The target is the bacteriophage CI repressor, or possibly one domain of it.

Target sequence: MTHSIQPNGVPELTLGWRIQMAIDAAGLKQTDLMDYFELSRGTISRWCRDDGVPPKRHQIMQIALMTGVNATWLETGKTPTGGGGGEENTDYGLKVRSSTN

The starting minibinder has two helices and a glutamate-rich tail.

Starting sequence: SIVRILKRIYIILARRFFRMIQSGASPKEIESLERITLYVYSMRRYYRLLNGEEEEEEEEEEQ

Predicted structure:
């Protein structure tokens, strides 16, 4: 089942979809990402369709800065709302963001 | 055109969605808006397909 063509179904909120939504809401276009990252349109389009190699973490963070959206949400899809949604008392998120847990 | 109208609606919903996340709205409200936003996006894609356009970034090689 592909995400995105079924009008009767809700697409999955994938990383690529989150990127597309963020740039749309910010009033940007994929070409703005092309220019910033100096990448081809095909690469940006593939990011937005989850096709192939996804953007790296630092690229995701740059997109979040460009668009003003929450970086954690963009990277993971997890909403950091209500002061509690994403916090499991495991923090102190000081654990070095090394991509582990 | 319906495609353009749906795009404007989608943008409005997406901006509201991000404002809700930023302001700490309840998860239930955020989830509801997320679903509606995705639905409108999907409807726009559907109508673009009916009009013979793909969802992909159309290059408009048509000079």
């Amino acid at each position: 089942m592909t995400h995105s063509i079924q009008p009767n179904g809700v697409p999955e909120l994938t990383l690529g979809w989150r990127i597309q939504m963020a740039i749309d809401a910010a009033g940007l276009k994929q070409t703005d990402l092309m220019d910033y990252f100096e990448l081809s349109r095909g690469t940006i389009s593939r990011w937005c369709r989850d096709d192939g190699v996804p953007p790296k973490r630092h690229q995701i963070m740059q997109i979040a800065l460009m668009t003003g959206v929450n970086a954690t949400w963009l990277e993971t899809g997890k909403t950091p709302t209500g002061g509690g949604g994403g916090e499991e008392n495991t923090d102190y998120g000081l654990k070095v963001r090394s991509s582990t847990n | 055109s319906i495609v353009r109208i749906l795009k404007r609606i989608y943008i409005i919903l997406a901006r509201r969605f991000f404002r809700m996340i930023q302001s700490g709205a309840s998860p239930k409200e955020i989830e509801s808006l997320e679903r509606i936003t995705l639905y409108v996006y999907s409807m726009r894609r559907y109508y673009r397909l009916l009009n013979g356009e793909e969802e992909e970034e159309e290059e408009e090689e048509e000079q």

The site is a largely hydrophobic patch around target Leu13, Trp17, Met21 and Trp73, bordered by target Asp24 and by loops bearing Val10 and Pro80. All structures and binding outcomes here are computational predictions, not measurements.

## Design 1

With Gln22 to Asn and Pro27 to Ala, the variant is expected to bind about as well as the start. Asn22 only grazes target Gly68 and Asn70, and Ala27, like the proline, skims target Thr81. Neither is kept.

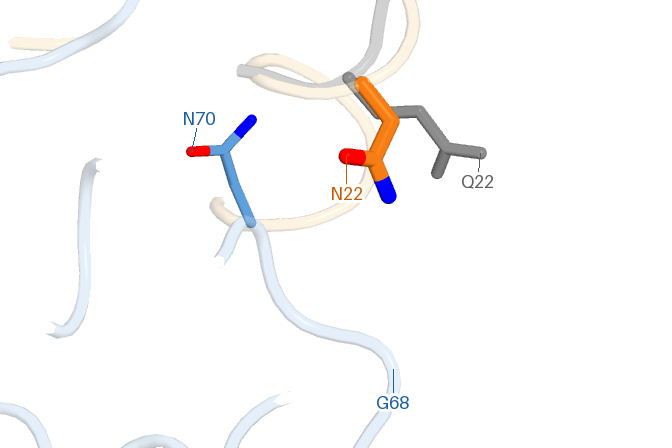
Gln22 to Asn near target Gly68 and Asn70, with the old side chain gray, the new one orange and target residues blue. The close-ups each come from a single predicted structure, whose polar contacts are dashed; the text follows the consensus of the predictions, so the two can differ.

## Design 2

After Arg15 to Asn, Ile30 to Leu, Ser42 to Ala and Glu57 to Gln, the modelled interface is plausibly as stable as before. Asn15 draws back from target Ala25, Leu30 trades target Thr81 for Thr79, and positions 42 and 57 lose only faint contacts. The start remains the best design so far.

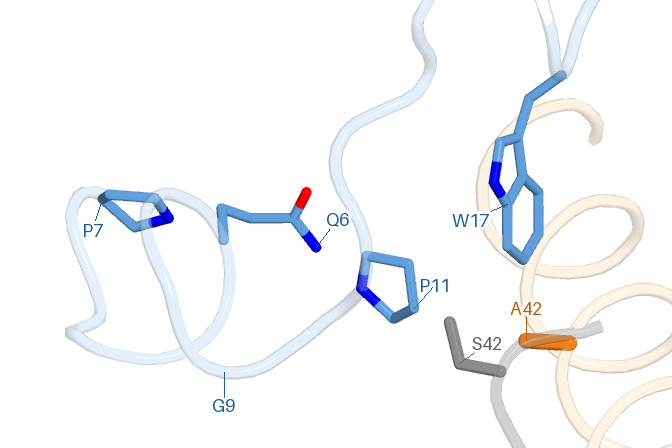
Ser42 to Ala near target Pro7, Pro11 and Trp17.

## Design 3

For predicted binding, Phe17 to Met with Leu38 to Val is highly beneficial. Met17 keeps target Trp73 but releases Met21, while Val38 adds target Pro11 to Val10, Leu13 and Trp17. The binder resettles: its Glu34 hydrogen-bonds to target Trp73 and its Tyr41 reaches target Met21. Slimmer hydrophobic side chains may let the helices seat more snugly. Both mutations are carried forward.

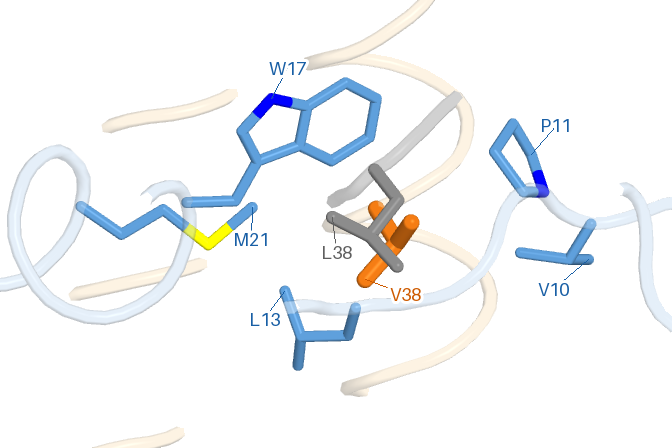
Leu38 to Val among target Val10, Pro11, Leu13, Trp17 and Met21.

## Design 4

Carrying Phe18 to Tyr and Thr37 to Phe, the binder forms a much weaker predicted interaction than the best design so far, with no reliable placement. Phe18 sat among target Met21, Ala22, Ala25, Val69 and Trp73, and Thr37 also touched target Met21. Either enlargement could crowd this patch. Both are dropped.

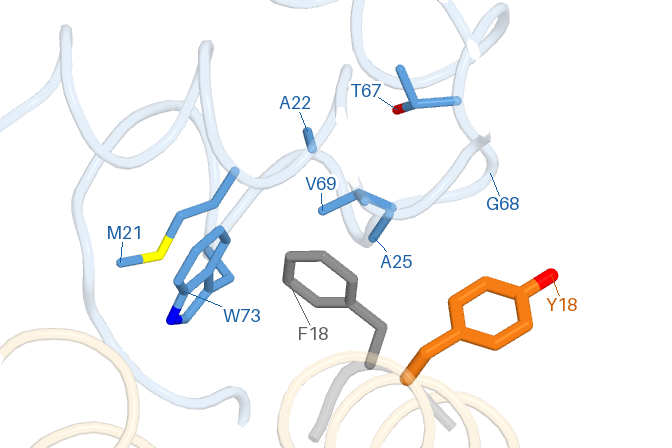
Phe18 to Tyr near target Met21, Val69 and Trp73, with the variant overlaid on the earlier pose.

## Design 5

Tyr10 to Phe, Phe18 to Met, Ile30 to Phe and Glu31 to Leu sharply weaken predicted binding and are discarded. The set removes Tyr10's hydroxyl, which bonded to target Asp24, takes away Phe18's ring and alters the side facing target Thr79. No trustworthy complex emerges to separate these effects.

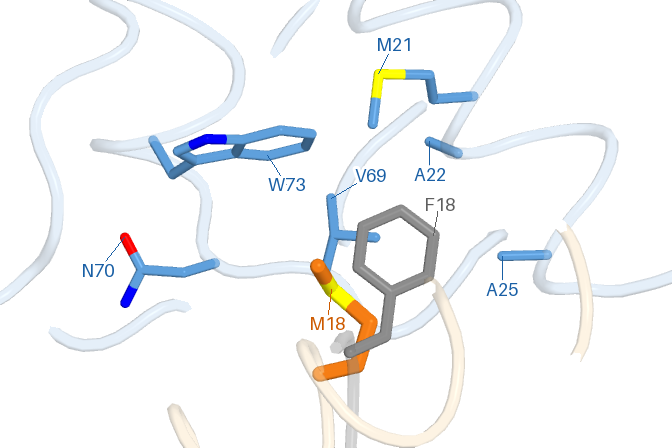
Phe18 to Met near target Met21, Ala25, Val69 and Trp73.

## Design 6

Given Gln22 to Asn, Val38 to Ile, Tyr41 to Phe and Glu54 to Asp, the variant is expected to fall short of the best design so far. Asn22 bonds to the target backbone at Gly68 and Asn70, Phe41 retains the tyrosine's neighbours, and Asp54 stays unengaged. However, Ile38 loses target Trp17 and binder Glu34 leaves target Leu13, so the larger isoleucine may disturb the fit. None is kept.

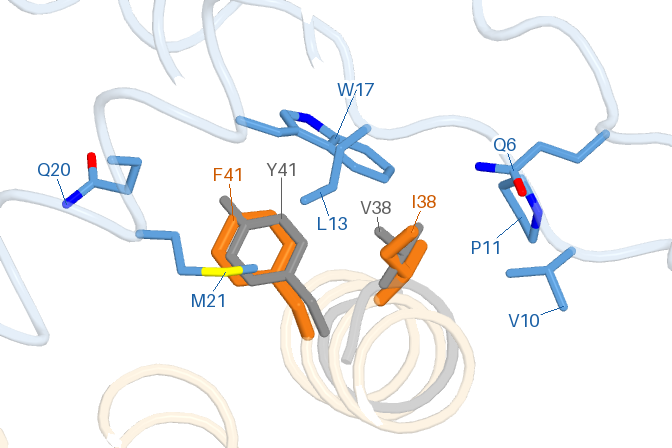
Val38 to Ile and Tyr41 to Phe near target Leu13, Trp17 and Met21.

## Design 7

After Ile21 to Asn and Val38 to Ile, the modelled interface is plausibly far less stable. Ile38 again loses target Trp17. Asn21 keeps target Pro80 but gives up Asn70 and Trp73, and a polar amide is probably poor cover for a tryptophan ring. Both are dropped.

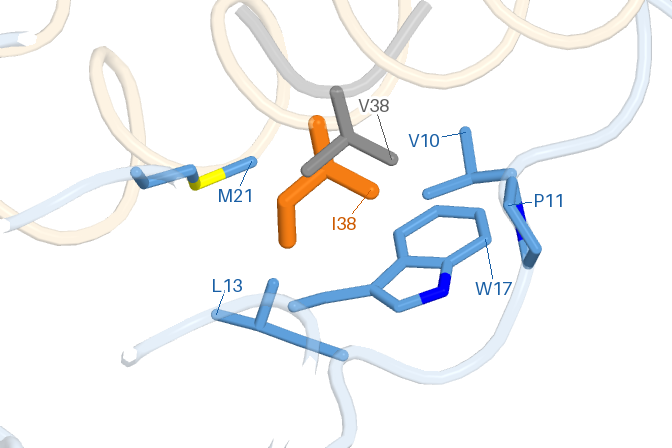
Val38 to Ile near target Pro11, Leu13 and Trp17.

## Design 8

Arg15 to Phe with Glu34 to Leu is strongly detrimental to predicted binding, leaving no dependable pose. Arg15 hydrogen-bonded to the backbone of target Ala25, and Glu34 to target Trp73. Neither hydrophobic side chain can replace those bonds, a likely cost. The pair is discarded.

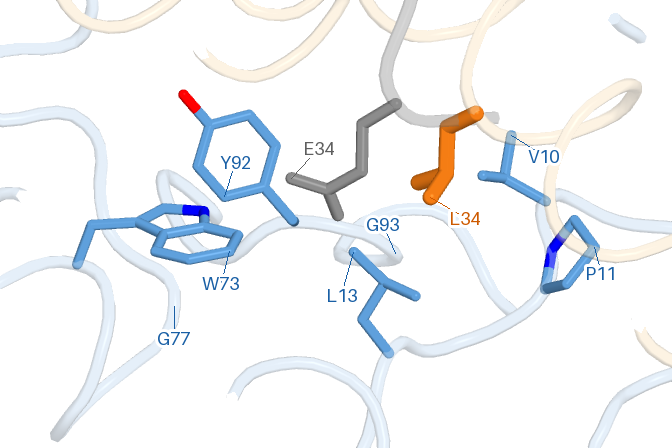
Glu34 to Leu near target Leu13 and Trp73.

## Design 9

Carrying Lys7 to Arg, Arg19 to Ala, Ser42 to Ala and Glu58 to Asn, the binder forms a stronger predicted interaction. Arg7 makes a salt bridge with target Asp24, where lysine had no lasting contact. Ala42 keeps target Pro11 and Trp17, and positions 19 and 58 stay unengaged. The salt bridge is a plausible contributor, though it is not tested alone. This becomes the best design so far.

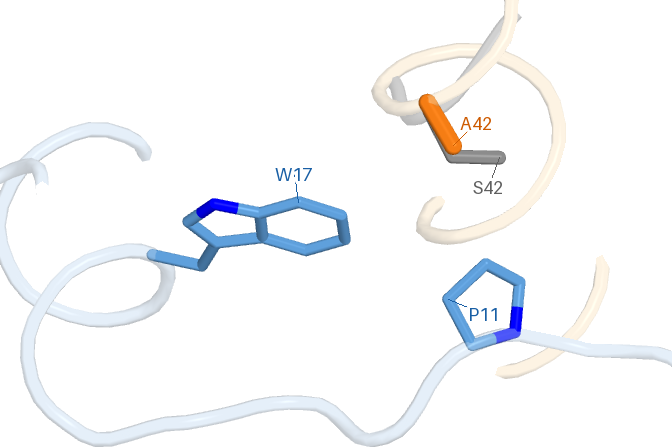
Ser42 to Ala beside target Pro11 and Trp17.

## Design 10

Tyr10 to Gln and Glu57 to Gly improve predicted binding. Gln10 gives up the tyrosine's contact with target Met21 and its hydrogen bond to Asp24, while Gly57 brushes target Gln30 and Arg41. As the binder repositions, its Met17 and Val38 close onto target Met21, perhaps helped by removal of the bulky ring. Both mutations are carried forward.

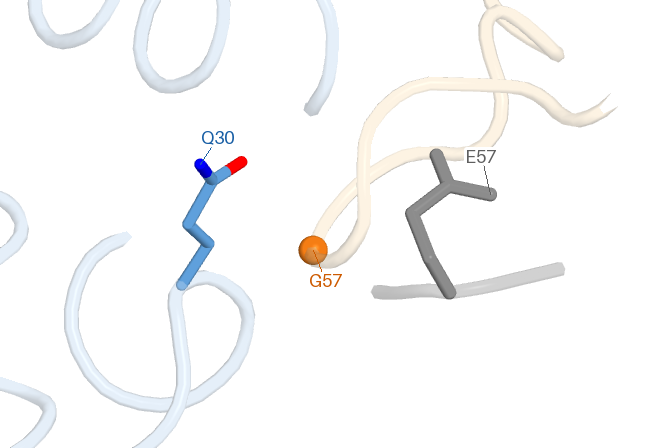
Glu57 to Gly near target Gln30, with the old binder overlaid on the new pose.

## Design 11

Given Gln10 to Tyr and Gln22 to Asn, the variant is expected to bind less well. Tyr10 recovers its bond to target Asp24 and Asn22 bonds to the backbone of target Gly68, yet binder Met17 and Val38 lose target Met21. Since Asn22 seemed harmless in design 1, the tyrosine is the likelier cause: its hydrogen bond may come at the expense of central packing. Neither is kept.

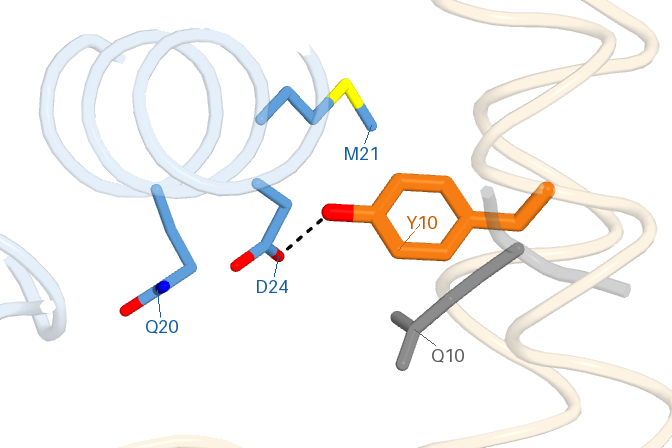
Gln10 to Tyr near target Gln20, Met21 and Asp24.

## Design 12

After Met17 to Ile and Ile30 to Tyr, the modelled interface is plausibly less stable. Tyr30 hydrogen-bonds to target Thr79, but Ile17 loses target Trp73 and only grazes Met21. Branched isoleucine may lack methionine's flexible reach. Both are dropped.

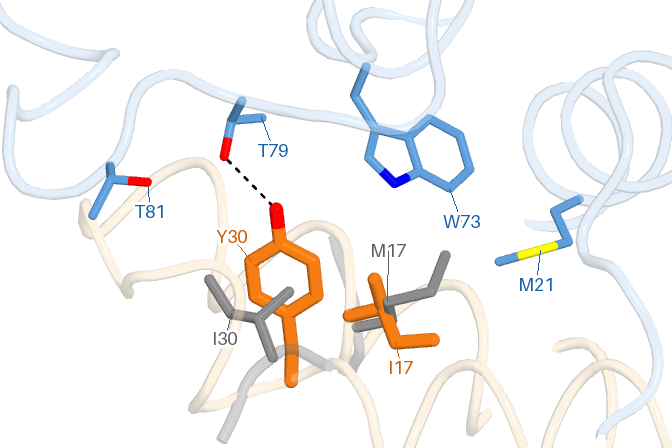
Met17 to Ile and Ile30 to Tyr near target Met21, Trp73 and Thr79.

## Design 13

For predicted binding, Ile11 to Val with Glu56 to Asp is neutral. Val11 rests more firmly against target Asp24, and the backbone of Asp56 bonds to target Ser45. These peripheral gains seem to add little and are not kept.

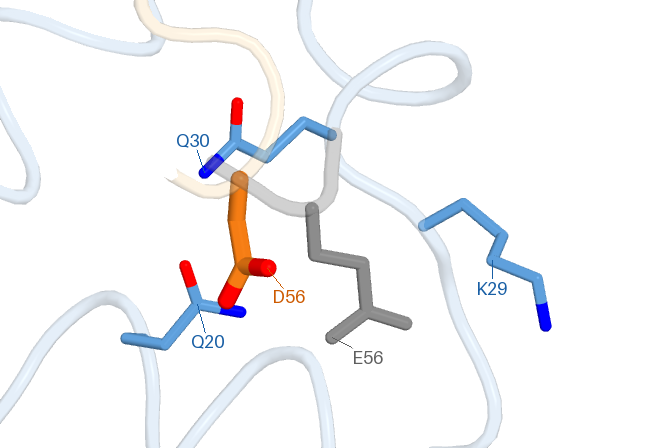
Glu56 to Asp near target Lys29 and Gln30.

## Design 14

Carrying Phe18 to Arg, Tyr41 to His, Ala42 to Asp and Met43 to Asp, the binder forms a far weaker predicted interaction. Arg18 finds backbone bonds at target Ala25 and Thr67 but abandons Met21, Ala22 and Trp73. His41 bonds to target Trp17 but loses Gln20, Met21 and the hydrogen bond Tyr41 now makes to target Asp24. Asp42 loosens from target Trp17, and Asp43 stays unengaged. The new polar bonds apparently cannot repay the lost packing, and the set is discarded.

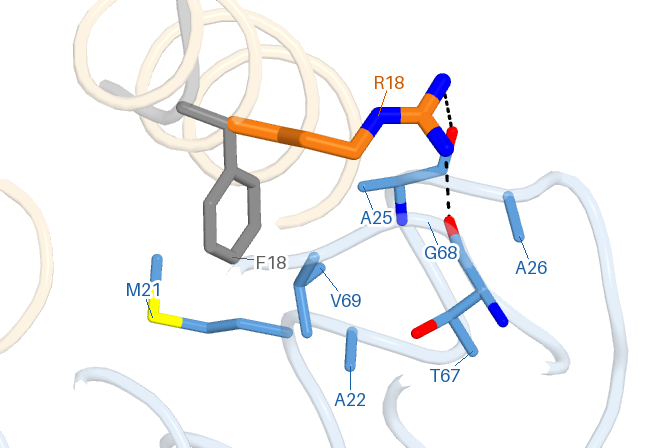
Phe18 to Arg near target Met21, Ala25, Thr67 and Val69.

## Design 15

Arg7 to Lys and Tyr41 to Phe greatly weaken predicted binding. Both lose their links to target Asp24, although Phe41 still covers target Trp17, Gln20 and Met21. Binder Glu34 also loses its bond to target Trp73, suggesting that the Asp24 links help position the whole binder. Neither is kept.

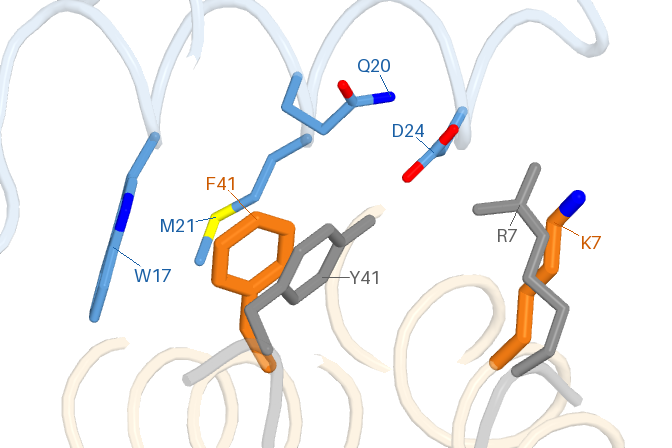
Tyr41 to Phe and Arg7 to Lys near target Trp17, Met21 and Asp24.

## Design 16

Given Tyr41 to Arg and Asn58 to Asp, the variant is expected to fall far short, and it has no convincing placement. Asn58 lay against target Arg41. In the binder, an arginine replacing Tyr41 could in principle pair with target Asp24, but it lacks the ring that covered target Trp17 and Met21. Both are dropped.

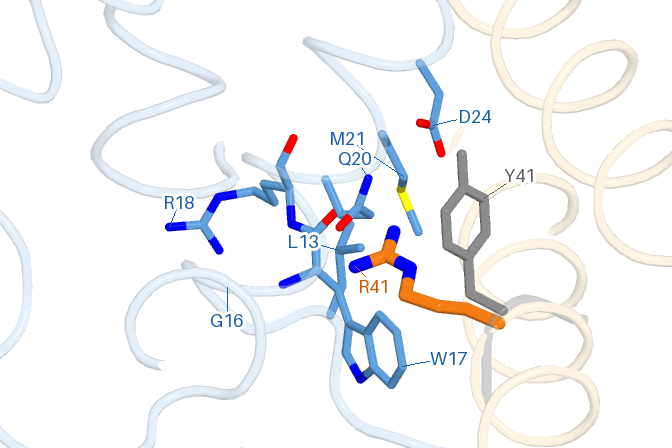
Tyr41 to Arg near target Trp17, Met21 and Asp24, with the variant overlaid on the earlier pose.

## Design 17

After Tyr41 to Phe and Asn58 to Asp, the modelled interface is plausibly much less stable. Asp58 moves to target Lys29 and Gln30. Even with binder Arg7 present, Phe41 loses target Asp24, and binder Glu34 again loses its bond to target Trp73, pointing to the missing hydroxyl. The pair is discarded.

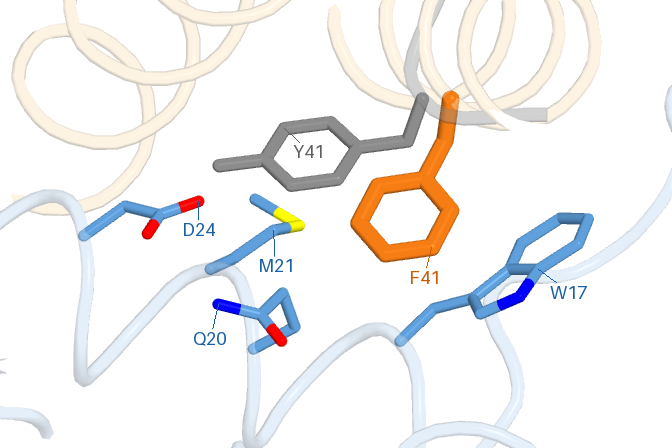
Tyr41 to Phe near target Trp17, Gln20, Met21 and Asp24.

## Design 18

Leu49 to Ala with Asn58 to Asp is about neutral for predicted binding and is not kept. Ala49 loses a faint touch on target Thr2, and Asp58 leaves target Arg41. Since Asp58 is tolerated here, binder position 41 probably explains the previous two results.

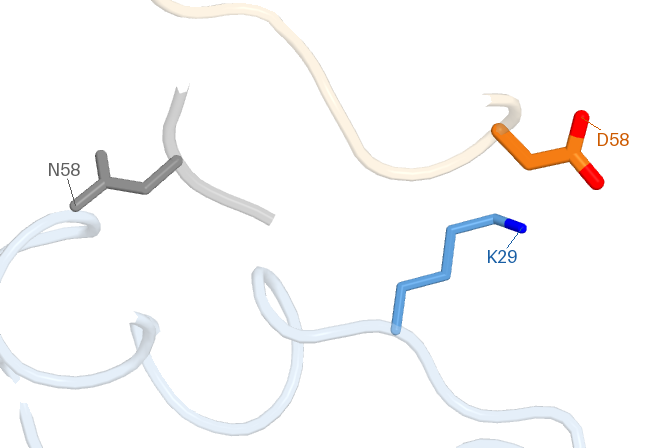
Asn58 to Asp near target Lys29, with the old binder overlaid on the new pose.

## Design 19

Carrying Phe18 to Tyr and Leu49 to Ala, the binder forms a far weaker predicted interaction, with no credible pose. Ala49 was just tolerated, which implicates Tyr18. Its hydroxyl probably finds neither room nor a partner in the pocket formed by target Met21, Ala22, Ala25, Val69 and Trp73. Both are dropped.

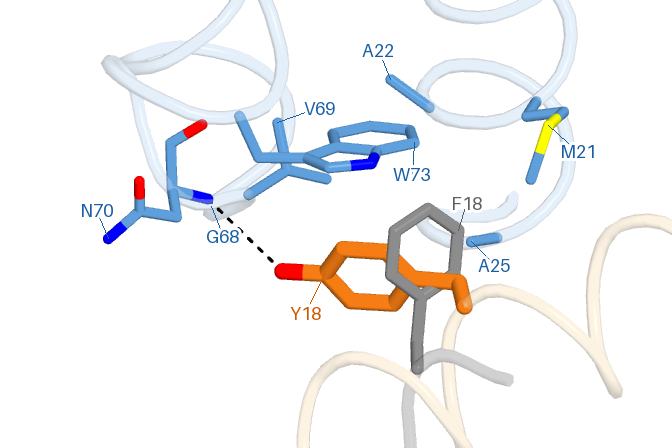
Phe18 to Tyr near target Met21, Ala22, Ala25, Val69 and Trp73.

## What the target wants

Design 10 is the best overall, with a confidently modelled interface and far better predicted binding than the start. It combines the mutations of designs 3, 9 and 10.

Final sequence: SIVRILRRIQIILARRMFAMIQSGASPKEIESLERITVYVYAMRRYYRLLNGEEEEGNEEEEQ

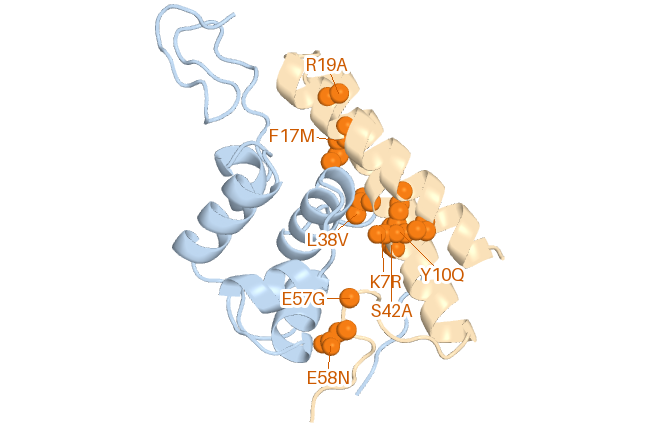
The final complex, with the target pale blue, the binder pale orange and side chains that differ from the start as orange spheres.

The predictions favor a closely fitted hydrophobic centre. On the binder, that means Phe18 in the pocket beside target Val69, flexible Met17 across target Met21 and Trp73, Ile21 against target Trp73 and Pro80, and compact Val38 against target Leu13, Trp17 and Met21. Binder Tyr41 appears to need both its ring, for target Trp17 and Met21, and its hydroxyl, for target Asp24.

Around this centre, they favor binder Arg7 pairing with target Asp24, Glu34 bonding to target Trp73 and Arg15 bonding to the backbone of target Ala25, although none was changed alone. The binder's tail and position 49 look more tolerant.

They disfavor polar or charged groups at binder positions 18 and 21, isoleucine at 17 or 38, tyrosine rather than glutamine at 10, and replacement of Tyr41. In these models, an extra hydrogen bond does not make up for lost central packing.